Design review of a nanobody against UPF0235 protein ID47_09100

The target was UPF0235 protein ID47_09100 from Alphaproteobacteria, possibly a single domain of it, with the sequence: MFYTVRDNEIFLSIRLTPKAAKNSILGVYEDARGAQMLKISVTAPAEDNKANTALVVFLAKKLKIAKSQLSIIQGATHRNKCIQIKGINPTALQSLYKGPA

The starting nanobody, numbered sequentially along the chain rather than by an antibody scheme, was: QVQLVESGGGLVQAGDSLRLACAASGITISSYNIGWFRQAPGKEREYIARITSSGSKTYYADSVKGRYTISRDNAKNTAYLQMNSLKPEDTANYYCAAQDKYTSGGFEAQYDYWGQGTQVTVSS

The predicted pose of the binder on its target:
Amino acid sequence: MFYTVRDNEIFLSIRLTPKAAKNSILGVYEDARGAQMLKISVTAPAEDNKANTALVVFLAKKLKIAKSQLSIIQGATHRNKCIQIKGINPTALQSLYKGPA
Amino acid sequence: QVQLVESGGGLVQAGDSLRLACAASGITISSYNIGWFRQAPGKEREYIARITSSGSKTYYADSVKGRYTISRDNAKNTAYLQMNSLKPEDTANYYCAAQDKYTSGGFEAQYDYWGQGTQVTVSS
Repeated sequence: MFYTVRDNEIFLSIRLTPKAAKNSILGVYEDARGAQMLKISVTAPAEDNKANTALVVFLAKKLKIAKSQLSIIQGATHRNKCIQIKGINPTALQSLYKGPA
Repeated sequence: QVQLVESGGGLVQAGDSLRLACAASGITISSYNIGWFRQAPGKEREYIARITSSGSKTYYADSVKGRYTISRDNAKNTAYLQMNSLKPEDTANYYCAAQDKYTSGGFEAQYDYWGQGTQVTVSS
């Protein structure tokens, strides 16, 4: 699966596509490492941290948590990112498969 | 207590080969996928290779594909990284890491256990 749980924290594997037509979850893909990644698009461009900010806002809204509970801990300048999430139960991740509109 | 201990690093010339070993204790590596990572001075640690718990699948970063071979000997509780045609840009600390065999994540935070690293230095 595209996430792991360690020490009561969640680590998401994200492939981010900036400058897309809409913010959306595009599905689960296997990368060149054999790792499962959740592909997410945002409308924001890549420059000036705009796509990363949009990604965090999008995920916080989907998970119904504060932005401060989310941190990009790896891949800040790459499309493949690891996001640390604090303070939620892994069952909350169900919204990333079928998020409310 | 779980330990992963890397060995086989050293100083070599460009074009040489080295074989790194990752010896595990406190776990049975047949229950774990094994990854190799490296970190050059002033750079982020990067993924280079991964082998599934059974050894049935192997994966490589583009920078090492065709030159490196990851393998495992579950009976000896050890994984290996054969590095051929070494280049100065391969100079780094090399780390092995283990993740539960059902884990499909590839980021550092998604590995349960880490070795302390072994230095590989490739001179021109």

All structures and binding outcomes described here were computed, and none was measured.

The first mutant combined G106P and F107I in the binder's CDR3. Gly106 had made a backbone hydrogen bond to the target's Arg33, and Phe107 had packed against the target's Ser13, Met37, Gln74, Asn80, Lys81 and Cys82. Predicted binding was reduced, and the starting design remained the parent sequence. The model could not place the mutant with confidence. Proline lacks a backbone NH and isoleucine lacks the ring's broad face, so either edit could have been responsible.

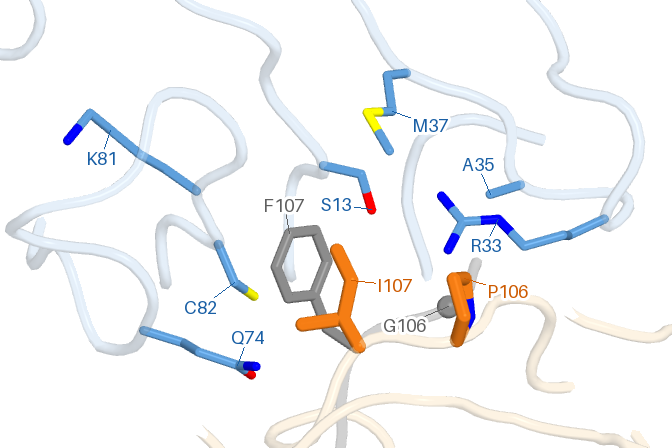
G106P and F107I near the target's Arg33, Met37, Gln74 and Cys82, with old side chains in gray, new ones in orange and target residues in blue. These views use one predicted model apiece and draw its polar contacts as dashes; the text goes by what most predictions agree on, which may be fewer bonds.

F107D, on its own, put a small carboxylate in place of the ring that lay across the target's strands from Ser13 to Cys82. This mutant was inferior by the score and was dropped. No reliable binding arrangement emerged, plausibly because aspartate covers little surface and is costly to remove from water.

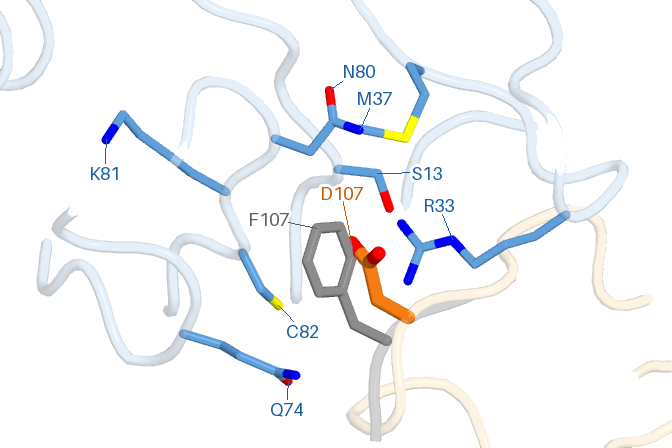
F107D laid onto the parent's pose, beside the target's Ser13, Met37, Gln74 and Cys82.

R50D and F107W came next. Arg50, in the binder's CDR2, had hydrogen-bonded to the backbone of the target's Arg33 and Gly34, while Phe107 occupied its patch around Gln74 and Cys82. By the model, the mutant was less likely to bind, and it was not kept. Its position on the target was uncertain. Aspartate cannot donate arginine's hydrogen bonds, and tryptophan may have been too bulky, but the effects were not separated.

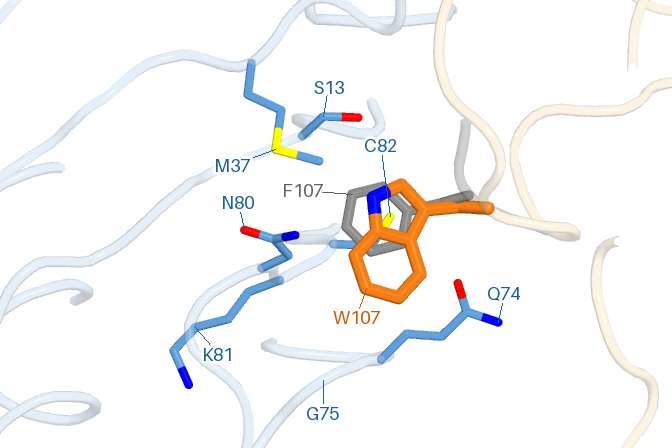
F107W with the target's Ser13, Met37, Gln74, Lys81 and Cys82.

Another mutant paired S104G with Q110M, both in CDR3. Ser104 had hydrogen-bonded to the backbone of the target's Met1 and Gln36 and packed on Gln36. Gln110 had rested on the target's Thr4 and hydrogen-bonded to Ser13 and the Phe11 backbone. The predicted effect was positive, and this became the parent sequence. Gly104 made backbone-to-backbone bonds with Met1 and Gln36, and Met110 packed on the target's Tyr3, Thr4, Phe11, Leu12 and Ser13. A flexible nonpolar chain probably suited that partly hydrophobic surface, and glycine may have eased backbone pairing. Together they outweighed the loss of bonds from binder Arg50 to Arg33 and from binder Glu108 to Gln74.

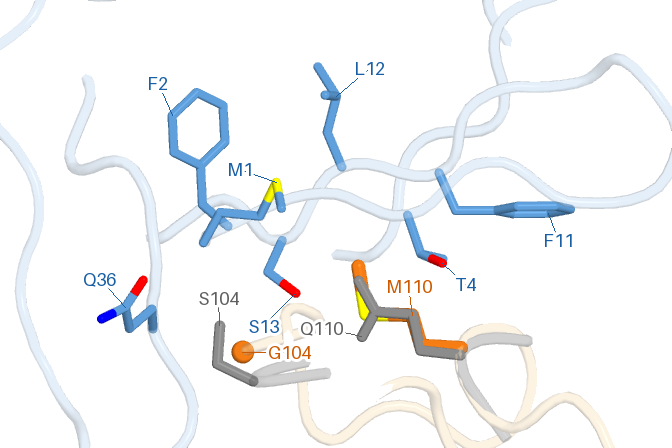
S104G and Q110M with the target's Met1, Thr4, Phe11, Leu12, Ser13 and Gln36.

G104H and Y111G altered two binder residues that bonded through their backbones, Gly104 to the target's Met1 and Gln36, and Tyr111 to its Arg6. The mutant was expected to be a much weaker binder and was discarded. The model gave it no dependable placement. Histidine may have crowded the target's N-terminus, or glycine at 111 may have loosened the loop.

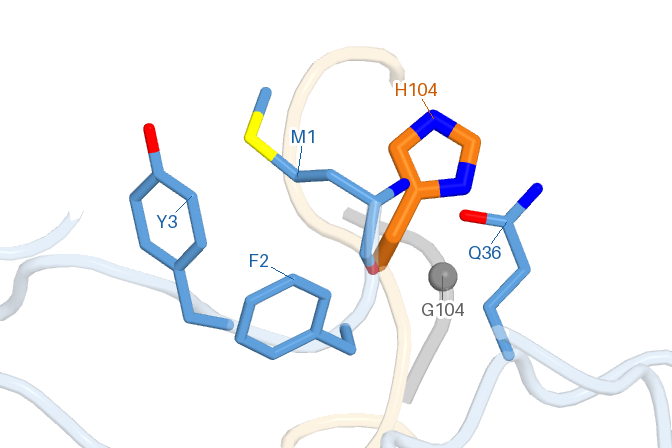
G104H laid onto the parent's pose, near the target's Met1, Phe2, Tyr3 and Gln36.

G105Q added a long polar side chain where the binder's glycine had only grazed the target's Met1, Ser13, Ala35 and Gln36. Predicted binding fell, so the parent sequence stood. Again the complex was poorly defined. Light contact need not mean spare room, and this glycine may have sat too close to the target to accept a side chain.

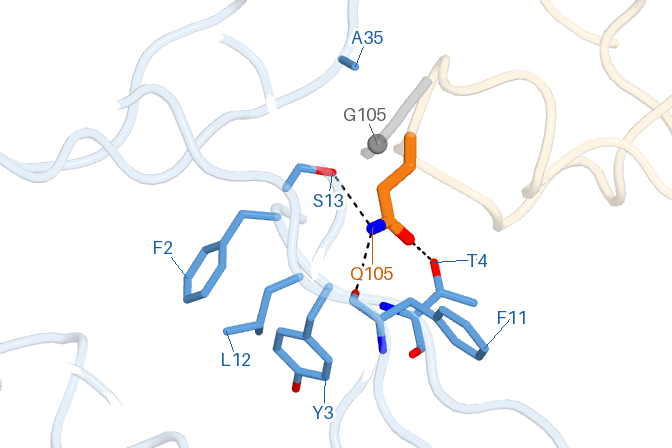
G105Q among the target's Phe2, Tyr3, Phe11, Ser13 and Ala35.

G106V changed the neighboring binder glycine, which in this parent sequence only brushed the target's Ser13, Arg33 and Ala35. The mutant was far superior by the score and became the parent sequence. Val106 packed against Arg33 and Ala35. Its compact nonpolar side chain probably filled a gap beside that target loop, and its branching may also have stiffened CDR3.

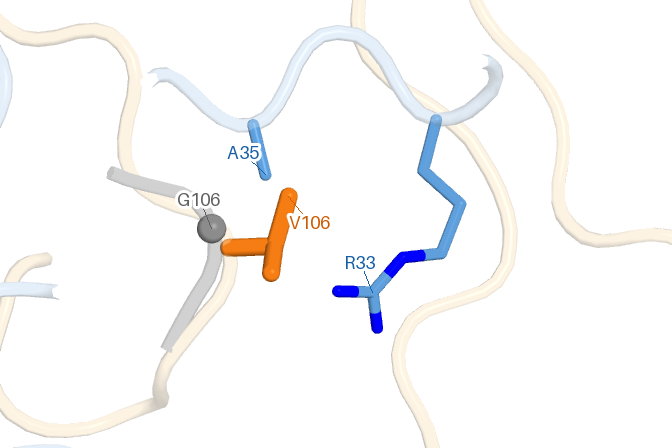
G106V beside the target's Arg33 and Ala35.

G105V was then combined with D112V. The binder's Gly105 had lightly touched the target's Met1 and Ser13, and Asp112 had formed a salt bridge with its Arg6. The predicted effect was strongly negative, and neither edit was kept. Val105 packed on the target's Phe2, Tyr3 and Ser13, while Val112 hardly reached Arg6. The binder's Tyr102 and Gly104 lost their backbone bonds to Met1, and Met110 left Tyr3. As with glutamine, a side chain at 105 may have displaced the target's N-terminus, although the second edit clouded that reading.

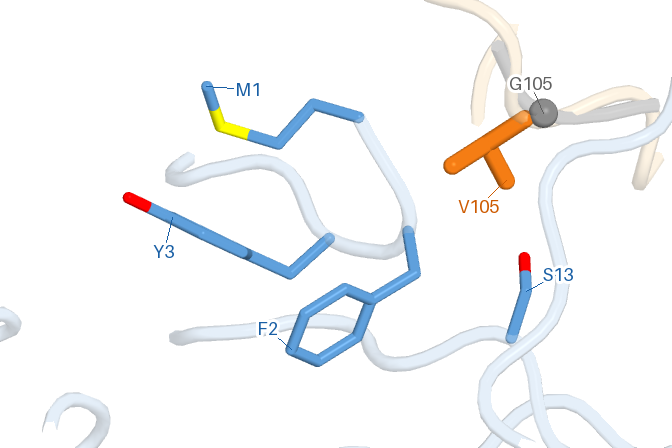
G105V with the target's Met1, Phe2, Tyr3 and Ser13.

Y59W enlarged a CDR2 tyrosine that had packed on the target's Glu30, Arg33 and Gly34. The model rated this mutant much less likely to bind, and it was set aside. Trp59 retained only Arg33, and the binder's framework residue Tyr47 lost its bond to the Arg33 backbone. A new salt bridge from binder Lys57 to Glu30 did not compensate. The larger ring apparently fitted this loop less closely.

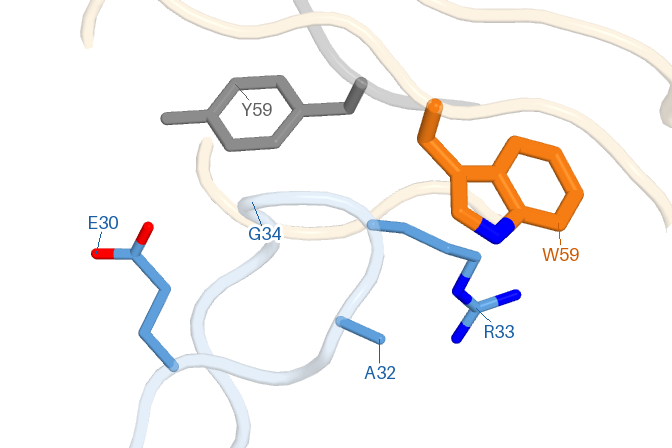
Y59W against the target's Glu30, Ala32, Arg33 and Gly34.

V106G and D112L replaced the valine packed on the target's Arg33 and Ala35 and the aspartate paired with its Arg6. Predicted binding was sharply reduced, leaving the parent sequence in place. Gly106 just skimmed Ala35, Leu112 packed on Arg6, and the binder's Tyr111 lost its backbone bond to Arg6. Since valine alone had helped so much, its removal probably explained a good part of the drop.

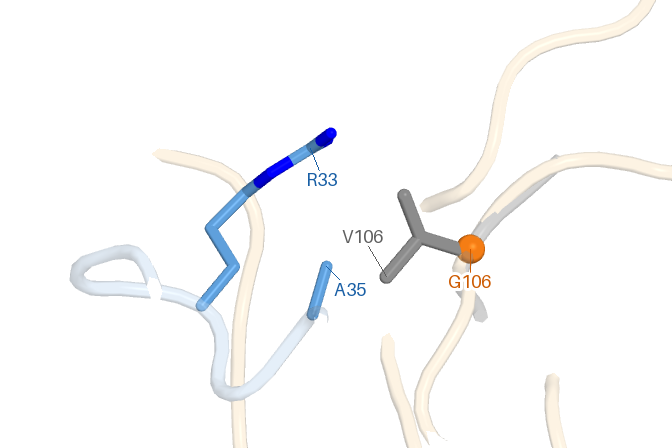
V106G next to the target's Arg33 and Ala35.

V106T and F107M altered adjacent binder residues, the valine on the target's Arg33 and Ala35 and the phenylalanine spanning Ser13, Met37, Gln74 and Asn80 to Cys82. The mutant was far inferior by the score and was dropped. Thr106 packed only on Ala35, and Met107 no longer reached Ser13 or Met37. The binder's Ala109 traded its contact with the target's Phe11 for contacts with Gln74 and Cys82. A more polar residue at 106 and a narrower one at 107 may each have weakened the packing.

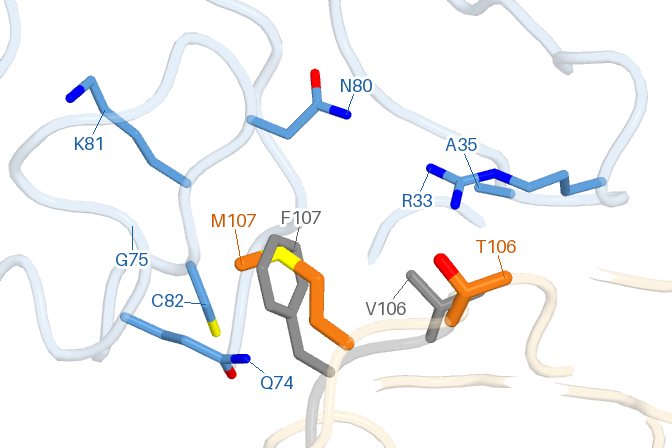
V106T and F107M with the target's Arg33, Ala35, Gln74, Asn80, Lys81 and Cys82.

V106F was tried with E108L. The binder's Val106 had rested on the target's Arg33 and Ala35, whereas Glu108 had scarcely met its Gln74. A weaker binder was expected, and the edits were not carried forward. Phe106 extended its packing to the target's Met37 and Asn80, Leu108 made a backbone bond to Gln74, and binder Arg50 regained its bond to Arg33. However, binder Gly104 lost its bonds to Met1 and Gln36, and Met110 lost Tyr3. The added bulk may have gained local contact by shifting the rest of CDR3.

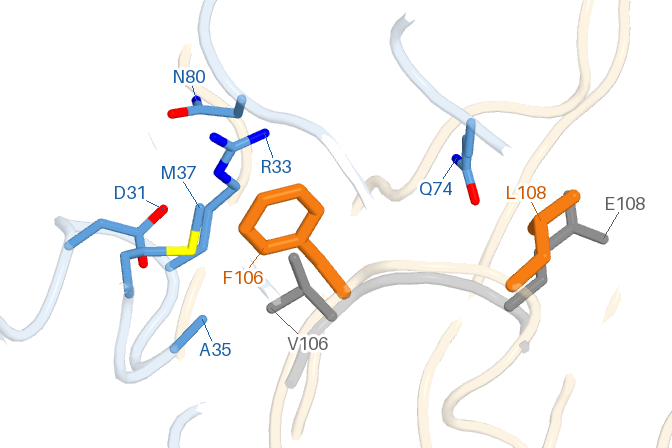
V106F and E108L near the target's Arg33, Ala35, Met37, Gln74 and Asn80.

F107H and E108D changed the binder's broadly packed phenylalanine and the glutamate that sat loosely by the target's Gln74. The predicted effect was large and negative, so the parent sequence was retained. His107 packed on the target's Ser13, Gln74, Lys81 and Cys82 and bonded to the Lys81 backbone, but missed Met37 and Asn80. Asp108 made a backbone bond to Gln74, and binder Met110 lost the target's Phe11. The smaller, more polar ring was the likelier culprit, given the other results at 107.

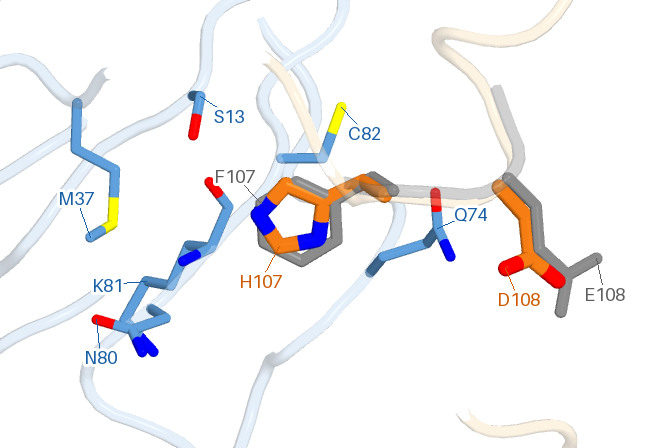
F107H and E108D with the target's Ser13, Met37, Gln74, Asn80, Lys81 and Cys82.

Y59Q exchanged the CDR2 ring lying on the target's Glu30, Arg33 and Gly34 for a flexible amide. Predicted binding dropped steeply, and the mutant was discarded. Gln59 packed only on Arg33, and the salt bridge from binder Lys57 to Glu30 appeared again. Like tryptophan, glutamine missed Gly34, suggesting that tyrosine's particular shape mattered against this loop.

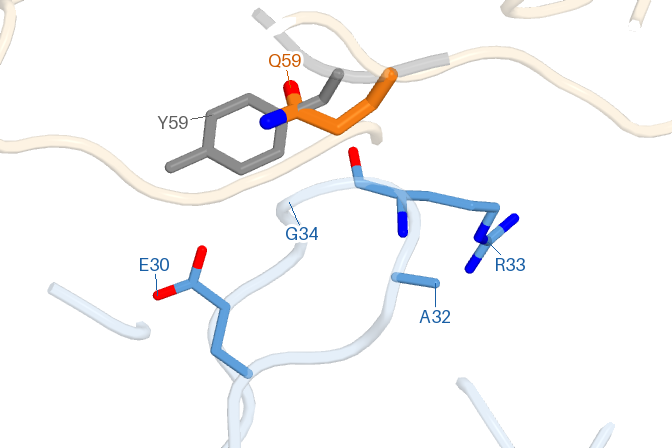
Y59Q beside the target's Glu30, Arg33 and Gly34.

E108D was next paired with D112A. The binder's Glu108 had been in marginal contact with the target's Gln74, and Asp112 had held the salt bridge to its Arg6. This mutant was more likely to bind, by the model, and became the parent sequence. Asp108 made a backbone bond to Gln74, and binder Thr103 gained a bond to the target's Tyr3 backbone. Ala112 was almost out of reach of Arg6, and binder Tyr111 lost its bond there. The salt bridge was evidently dispensable in this setting. The loop may have settled more favorably, but neither edit could be credited alone.

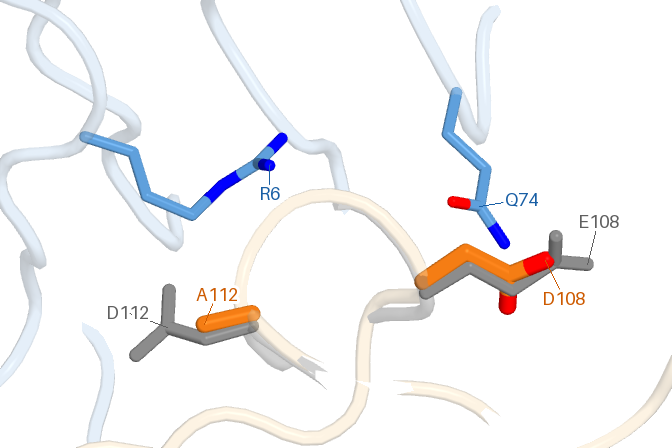
E108D and D112A with the target's Gln74 and Arg6.

Y59W was repeated on this parent sequence, in which the binder's Tyr59 packed on the target's Arg33 and Gly34. It was inferior by the score and was not adopted. Trp59 held only Arg33, and the binder lost the bonds from Tyr47 to Arg33 and from Thr103 to the target's Tyr3. The Lys57 salt bridge to Glu30 and packing of binder Met110 on the target's Ser13 did not offset this. The poor fit of the larger ring seemed to persist.

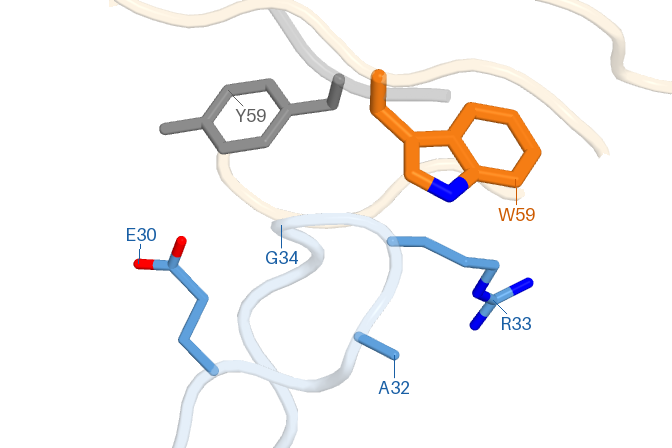
Y59W on the updated parent, with the target's Glu30, Arg33 and Gly34.

F107D was also revisited, with the binder's Phe107 now lying on the target's Ser13, Gln74, Asn80, Lys81 and Cys82. The mutant was expected to bind far more weakly and was dropped. Asp107 packed on Cys82 alone. The binder's Met110 moved from the target's Tyr3 toward Leu12 and Ser13, and Thr103 lost its bond to Tyr3. This single edit supported the inference that the patch needed a broad, nonpolar side chain.

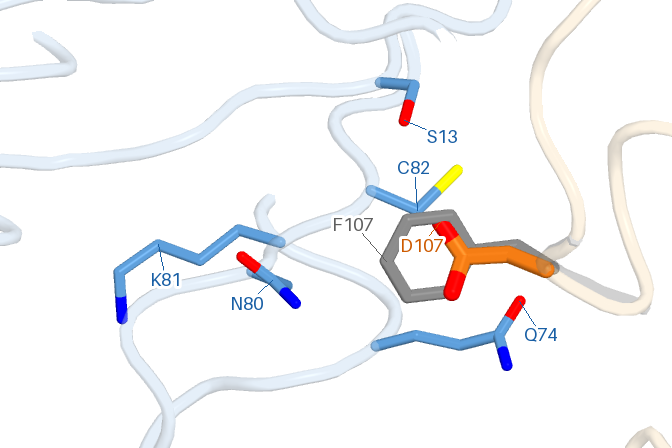
F107D with the target's Ser13, Gln74, Asn80, Lys81 and Cys82.

D100R and G104I were made together in CDR3. Asp100 had only grazed the target's Thr4, while Gly104 had paired with the backbone of its Met1 and Gln36. Predicted binding was reduced, and the parent sequence stayed. Arg100 found no consistent partner. Ile104 packed on the target's Ala35 and Gln36 and kept the Gln36 bond, and binder residues 106 to 108 added contacts with Arg33, Met37 and Gln74. Yet both Gly104's and Tyr102's bonds to Met1 vanished, as did binder Thr103's bonds to the target's Tyr3 and Thr4. Bulk at 104 probably disturbed pairing with the N-terminus, though a contribution from Arg100 could not be excluded.

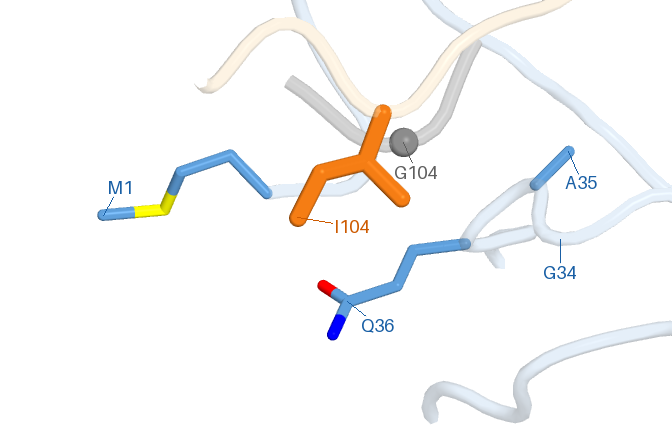
G104I near the target's Met1, Gly34, Ala35 and Gln36.

Y59N placed a short amide where the binder's tyrosine had covered the target's Arg33 and Gly34. The predicted effect was negative, and the edit was not kept. Asn59 packed only on Arg33, and the bonds from binder Tyr47 to Arg33 and from Thr103 to the target's Tyr3 were lost. Every replacement at 59 had given up Gly34, which pointed again to the fit of the tyrosine ring.

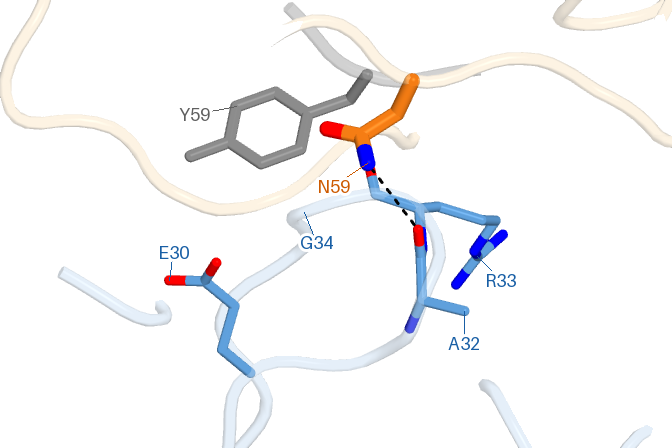
Y59N beside the target's Glu30, Arg33 and Gly34.

The best design carried S104G, G106V, E108D, Q110M and D112A. It was far superior to the start by the score, and its interface was modelled with confidence. Its sequence was: QVQLVESGGGLVQAGDSLRLACAASGITISSYNIGWFRQAPGKEREYIARITSSGSKTYYADSVKGRYTISRDNAKNTAYLQMNSLKPEDTANYYCAAQDKYTGGVFDAMYAYWGQGTQVTVSS

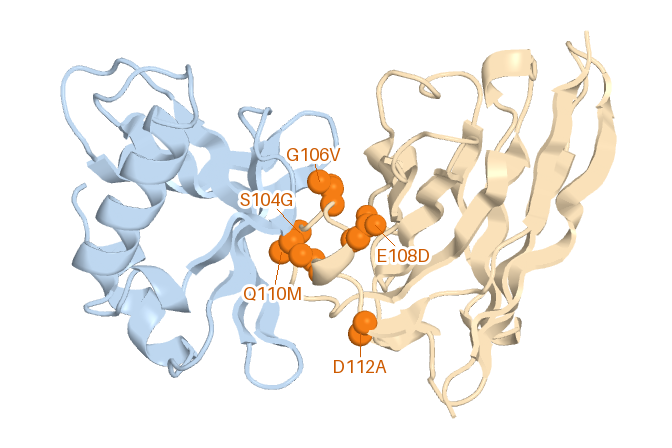
The whole final complex, with the target in pale blue, the binder in pale orange and side chains that differ from the start as orange spheres.

The predictions favored an interface carried mainly by CDR3. Phenylalanine at binder position 107 covered the target's Ser13, Gln74 and Asn80 to Cys82, and every mutant that replaced it fared worse. Position 106 favored a compact nonpolar valine against the target's Ala35, the only single edit that improved predicted binding. Methionine at 110 suited the target's Tyr3, Thr4 and Phe11, although it arrived together with Gly104. Outside CDR3, the model favored tyrosine at 59 on the target's Arg33 and Gly34, with binder Tyr47 and Arg50 bonding to that loop's backbone.

The predictions also favored keeping binder residues 102 to 104 hydrogen-bonded to the target's N-terminal stretch, with glycine at both 104 and 105. Backbone bonds ran from binder Asp108 to the target's Gln74 and from Ala109 to its Arg6, and alanine at 112 was favored in combination with Asp108. The changes to avoid, by the model, were small or polar residues at 107, larger or amide replacements for Tyr59, and bulk at 104 to 106 that gained local packing at the cost of backbone bonds to the target's Met1.